How does a small protein hold on to a surface that is greasy in the middle and charged at its edges? The target is a response regulatory domain-containing protein from Planctomycetaceae. At the chosen site, leucine, valine, isoleucine, alanine and methionine side chains lie close to lysines and acidic residues. Nonpolar side chains can cover the greasy part, but a buried charge without a partner is costly, and the edges carry charges of both signs. Nothing here was measured in a laboratory: the structures and the binding effects are all computational predictions.

Target sequence: MKHVAKENKITIDHKSYATTSESDSPQIGTPVESLQVLLTEDCPDQGRLYLGFLQMAGAEVTLECCGRSAVDVVRKTPKFFDVIVMDFQMPELDGIESTRQLRELGYGGPIIAMTAFGSEELKQSWFQAGCNEYLEKPLKKSELLVAVIHHMKV

The binder has 90 residues in three helices, and in the starting model helices 1 and 3 make most of the contacts. It serves as the first template, the design that each mutation is compared with until a better one replaces it.

Starting binder sequence: MARRLSRRERRRRRAARSSAIYRAFMELYEKLGSFGAGFYDAFDREPSKGGDPEAFRREFRAFERALKKSPRKPPRKLRILLRFMRALFQ

Here is the predicted structure of the unmutated complex.
């Protein structure tokens, strides 16, 4: 059961903090000190780059290399990720269809789209699928971090 | 001069300070959203044609100084957001 402390539209989870001496198997629903980010990117070099930006800001990042695996991990841990950063061009399941499936699963957190060579039509398709932000690659550190900041509910 | 604060007065002061810190942070957070493209340029290259990122830096550092004086640890979500905002200046 989550305890929510509210002040001026900011929701604060009031769950007990985990101690550092505990044996921590991956635990769903355990309050953590770090922002939990799901990053989907099939290019290893770009994945490493964006992972680094997010880790520098103190996030814990789960990196998935395709849309299918991203959807699967959210299905198994539906409330674990605070933010999803979703690439468009991935094998099997692209980012737009992945976003649609995540919303169908009931994932209610922010989804930040990133894509190369965007168009107004692609941008519209992303928002129709349920993303909250649309960024064009290549991203600077500040662009990614500001997008995350804007969509965090504090 | 005896300036002993009662237990109730100490509690009220801490609550007021925490609320003021929270309001100051929300103001900075809202200003971050208003900087737009100029904010990006200030952090990744030369100052741009947009907002005033140096004013934002000054306000953020003032907020951090006020936070250090608070006897309470900030809420978890605020601590996370502060780490992200601090990363913008690196």
């Amino acid at each position: 059961m989550k305890h929510v402390a509210k002040e001026n539209k900011i929701t604060i989870d009031h769950k007990s903090y985990a101690t550092t001496s505990e044996s921590d198997s991956p635990q769903i629903g355990t309050p953590v000190e770090s922002l939990q980010v799901l990053l989907t990117e099939d290019c290893p070099d770009q994945g490493r780059l964006y992972l680094g930006f997010l880790q520098m800001a103190g996030a814990e990042v789960t990196l998935e290399c395709c849309g299918r695996s991203a959807v699967d991990v959210v299905r198994k841990t539906p409330k674990f990720f605070d933010v999803i950063v979703m690439d468009f061009q991935m094998p099997e399941l692209d980012g737009i269809e992945s976003t649609r499936q995540l919303r169908e699963l009931g994932y209610g957190g922010p989804i930040i789209a990133m894509t190369a060579f965007g168009s107004e039509e692609l941008k519209q398709s992303w928002f129709q699928a349920g993303c909250n932000e649309y960024l064009e690659k290549p991203l600077k550190k500040s662009e990614l971090l500001v997008a995350v900041i804007h969509h965090m509910k504090v | 001069m005896a300036r002993r604060l009662s237990r109730r007065e100490r509690r009220r002061r801490r609550a007021a300070r925490s609320s003021a810190i929270y309001r100051a942070f929300m103001e900075l957070y809202e200003k971050l959203g208003s900087f737009g493209a100029g904010f990006y340029d200030a952090f990744d290259r030369e100052p741009s044609k947009g907002g005033d990122p140096e004013a934002f830096r000054r306000e953020f550092r003032a907020f951090e100084r006020a936070l250090k004086k608070s006897p309470r640890k900030p809420p978890r979500k605020l601590r996370i957001l502060l780490r992200f905002m601090r990363a913008l200046f690196q």

Begin near the end of helix 3. What happens with glutamate in place of Leu88, a negative charge where there was a nonpolar side chain?

Result: predicted affinity is lower, and the template stays. Leu88 packs against target Ser142, Leu145, Val146 and Ile149. With Glu88 the model settles on no reliable placement, so its new contacts can't be read. A likely reason is that a charge is poorly suited to so nonpolar a patch.

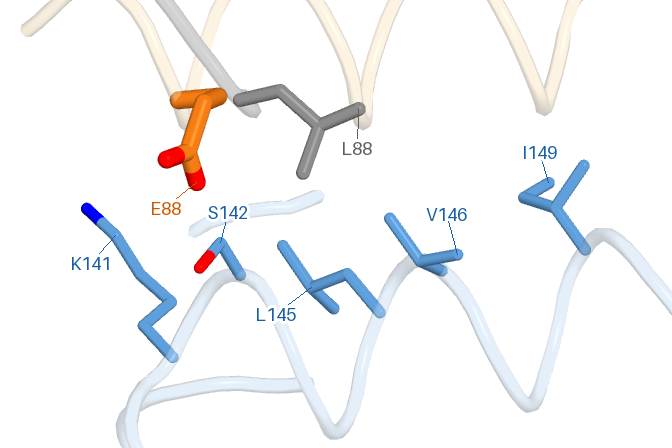
Glutamate in place of Leu88, with the old side chain in gray, the new one in orange and target residues Lys141, Ser142, Leu145, Val146 and Ile149 in blue. Here and below, any dashes link polar atoms that lie close in one sampled model; some don't hold up in repeat predictions, and the text doesn't count them.

Now helix 1. Does glycine in place of Arg23, which removes a whole charged side chain, change anything?

Result: predicted affinity is essentially unchanged, and the template stays. Neither Arg23 nor Gly23 has a lasting contact with the target, which fits the flat outcome.

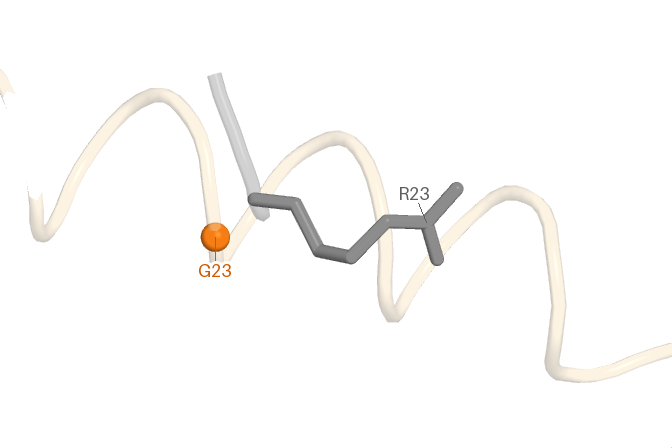
Glycine in place of Arg23, with no target residue close enough to be drawn.

The next round makes two mutations at once: aspartate in place of Gly33 in helix 1, and lysine in place of Met85 in helix 3. What do two new charges do?

Result: the double mutant is inferior by the score, so the template is kept. Gly33 had no steady contact and Met85 only grazed target Ile149. The new pose is too uncertain to show what either replacement touches. Lysine beside a nonpolar isoleucine may be part of the cost, but the round can't separate the two mutations.

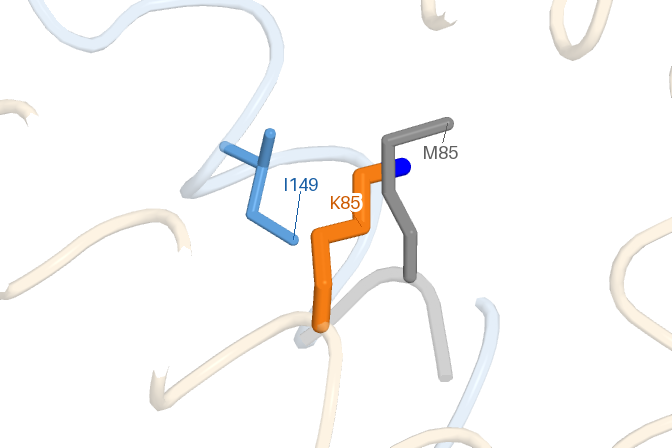
Lysine in place of Met85, with target residue Ile149 drawn.

Consider a loop. What follows from arginine in place of Tyr40 together with tyrosine in place of Arg45?

Result: predicted affinity stays about level, and the template is retained. Tyr40 packs on target Val146, while Arg40 makes no stable contact. Residue 45 has none before or after. The binder also shifts on the target, so the contact at Val146 is perhaps not essential, though with two mutations neither effect stands alone.

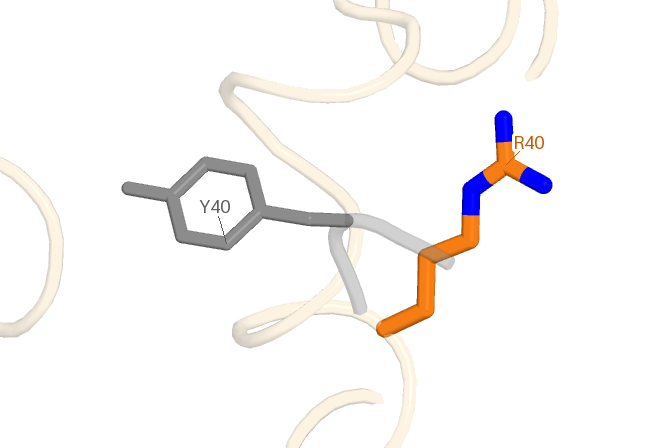
Arginine in place of Tyr40, the old binder laid onto the new pose, with no target residue close enough to be drawn.

Back to position 88. If a nonpolar side chain is wanted there, will a larger, aromatic one serve? Try phenylalanine in place of Leu88.

Result: it is inferior by the score, and the template doesn't change. Leucine's contacts with target Ser142, Leu145, Val146 and Ile149 are again replaced by a pose too uncertain to interpret. Phenylalanine is nonpolar too, so size or shape probably matters here as well as greasiness.

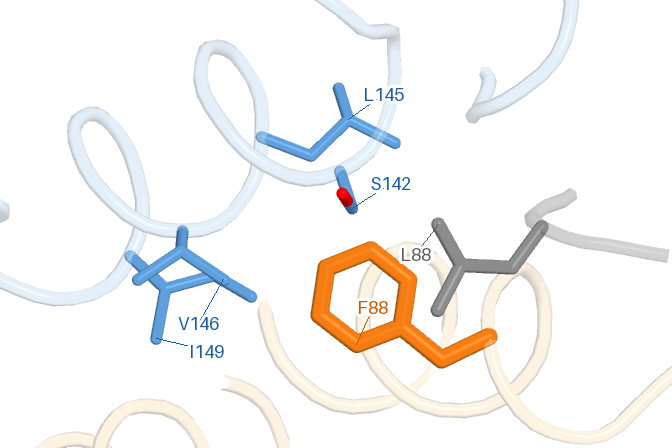
Phenylalanine in place of Leu88, with target residues Ser142, Leu145, Val146 and Ile149 drawn.

Return to the loop with a single mutation. What does asparagine in place of Tyr40, small and polar, do?

Result: no real difference in predicted affinity, and the template remains. The packing of Tyr40 on target Val146 disappears and Asn40 finds no steady partner. The pose moves, and binder Lys77 now packs on target Met152, which may offset the loss.

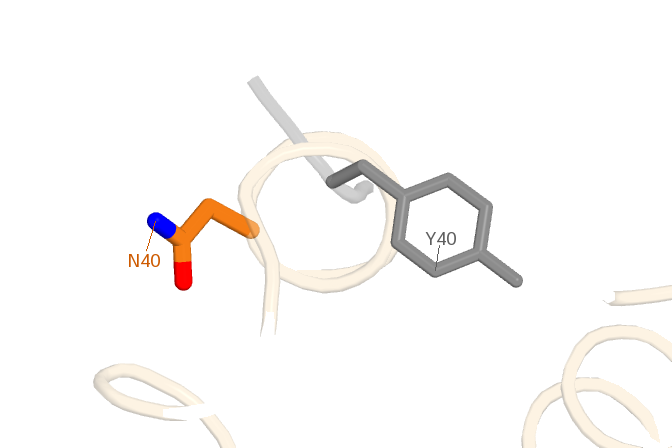
Asparagine in place of Tyr40, the old binder laid onto the new pose, with no target residue close enough to be drawn.

Would an aromatic ring that also carries a hydroxyl suit position 88? The mutation is tyrosine in place of Leu88.

Result: predicted affinity is lower, and the template holds. Leu88's packing on target Ser142, Leu145, Val146 and Ile149 gives way to another unreliable pose. Glutamate, phenylalanine and tyrosine have all fallen short here, which suggests that the patch suits a side chain both nonpolar and no bulkier than leucine.

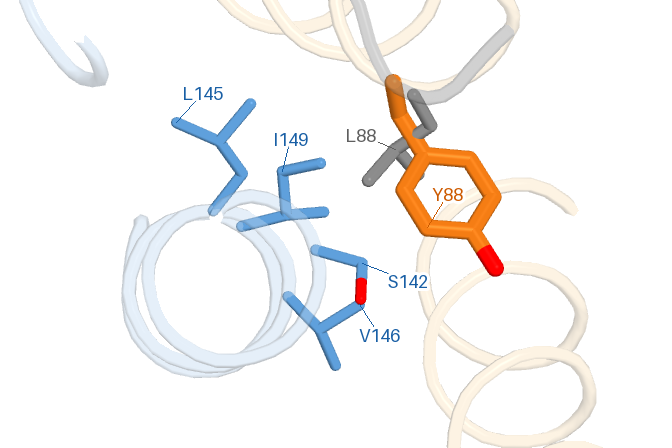
Tyrosine in place of Leu88, with target residues Ser142, Leu145, Val146 and Ile149 drawn.

What is a charge pair worth? Helix 3 now carries threonine in place of Arg79, uncharged and shorter.

Result: predicted affinity barely moves, and the template stays. Arg79 forms a salt bridge with target Glu33; Thr79 has no steady contact. The pair seems to add little on its own in this model.

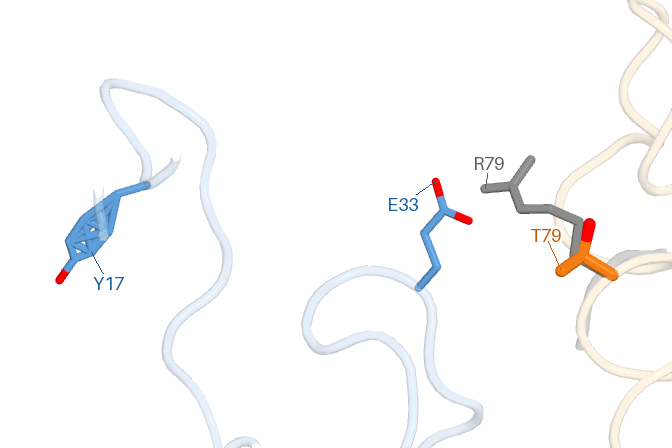
Threonine in place of Arg79, with target residues Tyr17 and Glu33 drawn.

Does the loop prefer a plain nonpolar side chain? This round puts leucine in place of Tyr40.

Result: the two designs are on a par by the score, and the template is unchanged. Leu40 doesn't recover Tyr40's packing on target Val146. In a shifted pose, binder Ile21 packs there instead, and the side chain of binder Lys31 hydrogen-bonds to the backbone of target Val154. These gains may balance the loss.

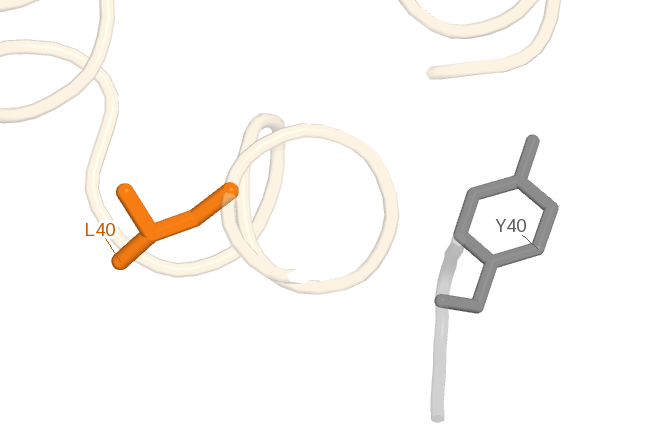
Leucine in place of Tyr40, the old binder laid onto the new pose, with no target residue close enough to be drawn.

Next comes a pair: leucine in place of Phe56 in helix 2, and alanine in place of Leu81 in helix 3. Both side chains shrink. Is that a loss?

Result: predicted affinity is higher, and this double mutant becomes the new template. Residue 56 has no steady target contact in either version. Leu81 packs on target Ile149, Met152 and Val154, while Ala81 keeps only Val154. Meanwhile binder Arg83 gains a salt bridge with target Glu33. That may help, but the contacts don't fully explain the gain, and the credit can't be divided.

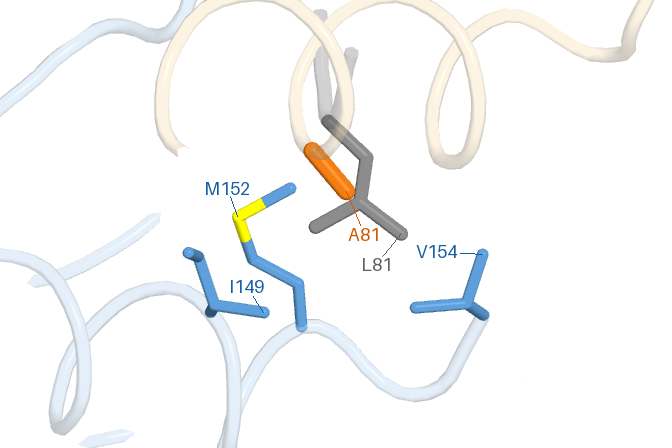
Alanine in place of Leu81, with target residues Ile149, Met152 and Val154 drawn.

On this new template, does a single hydroxyl in helix 1 matter? The mutation is phenylalanine in place of Tyr29.

Result: predicted affinity is about equal, and the template stays. Tyr29 touched target Ile149 and His150 in the starting model, but has no steady contact in the current one, and neither does Phe29. The pose shifts, bringing binder Arg13 near the like-charged target Lys140 and costing binder Leu78 its packing on target Val154. With no contact at residue 29, a missing hydroxyl would be expected to count for little.

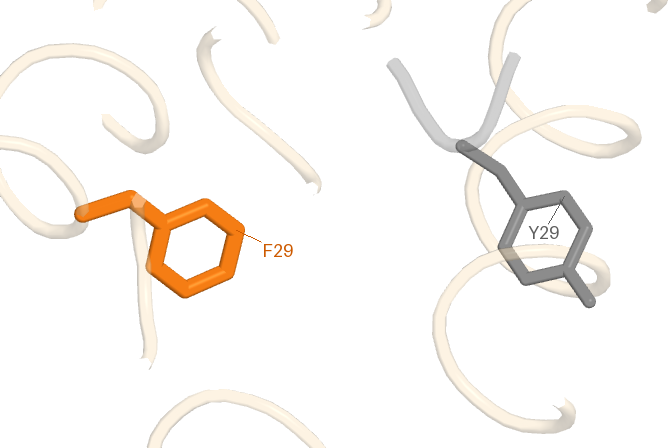
Phenylalanine in place of Tyr29, the old binder laid onto the new pose, with no target residue close enough to be drawn.

Can an aromatic ring stand in for a charge in helix 3? Here is tyrosine in place of Arg83.

Result: neither design is superior by the score, so the template is kept. The salt bridge from Arg83 to target Glu33 is gone, and Tyr83 makes only marginal contact with target Ala57. The pose shifts: binder Glu27 packs on target His150, Phe35 packs on Val154, and the side chain of Lys31 hydrogen-bonds to the backbone of Met152. Those new contacts may compensate.

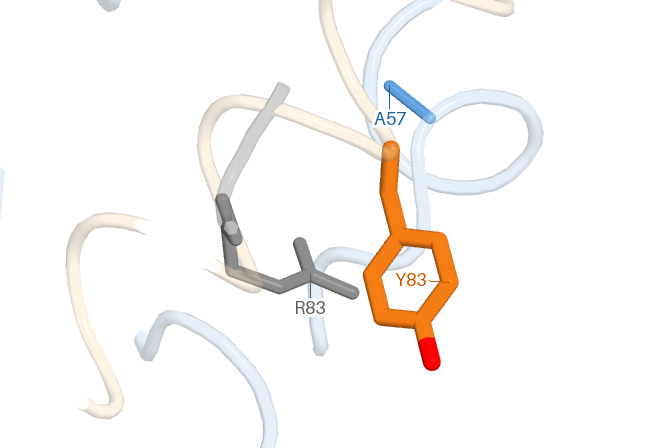
Tyrosine in place of Arg83, the old binder laid onto the new pose, with target residue Ala57 drawn.

In helix 1, what does a larger nonpolar side chain do? The round tests leucine in place of Ala20.

Result: predicted affinity is higher, and this design is the new template. Ala20 had no steady contact; Leu20 packs on target Ser142, Glu143 and Val146. The pose shifts, binder Glu27 packs on target His150, and binder Arg13 comes near target Lys140 despite their like charges. The added nonpolar cover over Val146 is a plausible reason.

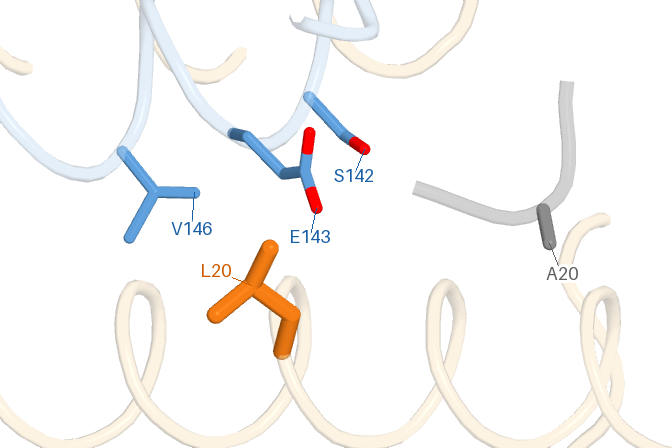
Leucine in place of Ala20, the old binder laid onto the new pose, with target residues Ser142, Glu143 and Val146 drawn.

Would an aromatic ring do as well there? Tyrosine in place of Leu20 arrives together with alanine in place of Leu28, also in helix 1.

Result: predicted affinity is much lower, and the template stands. Tyr20 loses the packing on target Ser142, Glu143 and Val146, and Ala28 loses a faint touch on Ile149. Binder Ala24 also leaves Val146, and Glu27 loses its hydrogen bond to His150. New contacts from binder Tyr29, Arg76 and Lys77 to target Val154, Glu33 and Lys153 don't make up for this. Lost nonpolar cover probably contributes, but the two mutations can't be told apart.

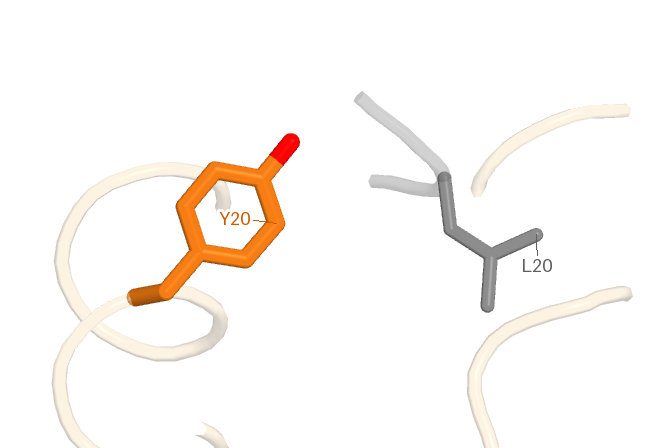
Tyrosine in place of Leu20, the old binder laid onto the new pose, with no target residue close enough to be drawn.

Binder Arg13 sits near a lysine. Does tyrosine in place of Arg13, which removes one of two like charges, bring relief?

Result: no, it is inferior by the score, and the template remains. Tyr13 does pack on target Lys140, but the pose shifts and Leu20 loses its contact with target Ser142. That loss may matter, though the contacts give no full explanation.

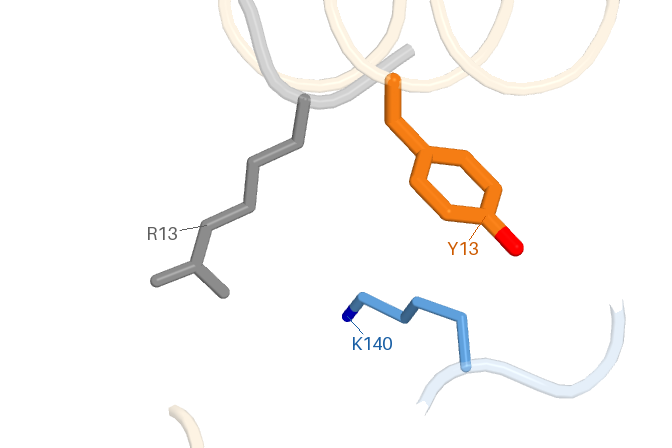
Tyrosine in place of Arg13, with target residue Lys140 drawn.

An earlier mutation returns on a changed background. What does glycine in place of Arg23 do now?

Result: predicted affinity is higher, and this becomes the new template. As before, residue 23 has no steady target contact in either version. The pose shifts, but the contacts don't explain the gain. The same mutation made no difference on the starting design, so its effect seems to depend on the background.

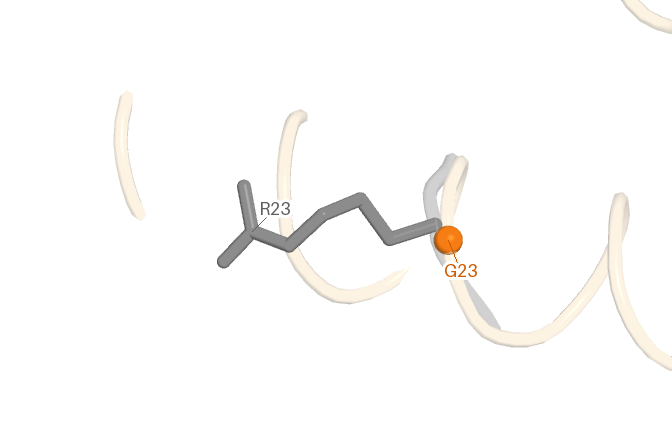
Glycine in place of Arg23 on the later template, with no target residue close enough to be drawn.

How much can one methyl group matter? Helix 3 receives glycine in place of Ala87.

Result: predicted affinity is lower, and the template is unchanged. Gly87 keeps the hydrogen bond from the binder's own backbone to target Lys141, but loses Ala87's packing on target Ala57. That small nonpolar contact is probably worth having.

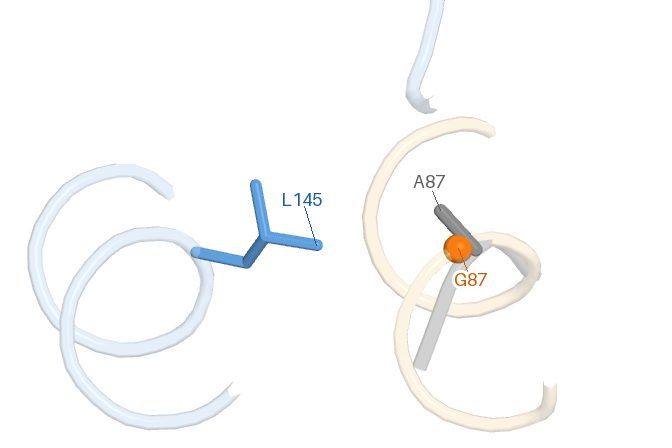
Glycine in place of Ala87, the old binder laid onto the new pose, with target residue Leu145 drawn.

What of positions away from the target? Arginine in place of Ser19 in helix 1 is combined with arginine in place of Lys69 in helix 2.

Result: the score hardly separates them, and the template stays. Neither position has a steady target contact before or after. Binder Ala24 gains packing on target Ile149 and Lys77 on target Lys153, without a visible benefit.

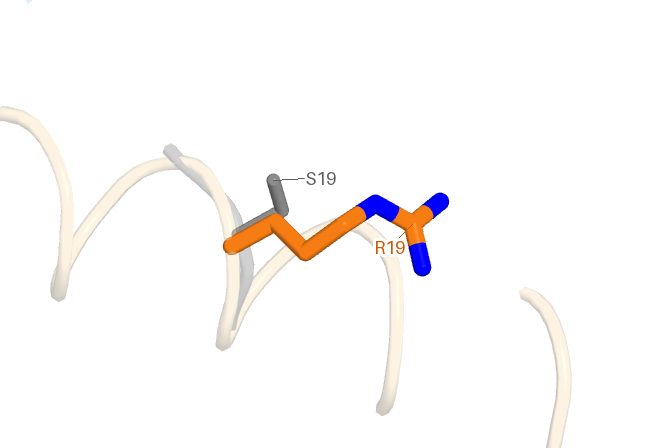
Arginine in place of Ser19, with no target residue close enough to be drawn.

The best design is therefore the start with leucine at 20, glycine at 23, leucine at 56 and alanine at 81. Its predicted affinity is far higher than the starting design's, and its modelled interface is confident.

Final binder sequence: MARRLSRRERRRRRAARSSLIYGAFMELYEKLGSFGAGFYDAFDREPSKGGDPEALRREFRAFERALKKSPRKPPRKLRIALRFMRALFQ

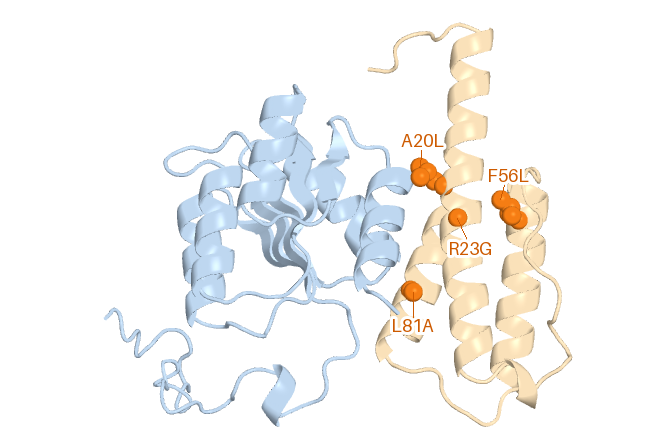
The whole final complex, with the target in pale blue, the binder in pale orange and the side chains that differ from the start as orange spheres.

What, then, does this target want from a binder? The predictions favor nonpolar side chains of the right size over its greasy center. Binder Phe84, never varied, spans target Leu35, Leu54, Ala57, Ala59, Leu145, Val148 and Ile149. Leu88 covers Ser142, Leu145 and Val146, and a charge or an aromatic ring there is best avoided. Leucine at 20 is favored over alanine; tyrosine looks poor, though it was tested only alongside a second mutation. At 87, alanine is favored over glycine.

Around the edges, polar groups find partners. In the final model, Glu27 hydrogen-bonds to target His150, Arg76 pairs with Asp82, and Arg79 and Arg83 both pair with Glu33. Losing Arg79 or Arg83 singly, on earlier templates, cost little. Arg13 is favored over tyrosine despite its closeness to Lys140, so a nearby like charge isn't reason enough to replace a residue.

Some lessons stay open. Position 40 tolerated every replacement tried. Alanine at 81 came with leucine at 56, so their shares are unknown, and glycine at 23 helped only on the later background. It is worth retesting a neutral mutation once the template has changed.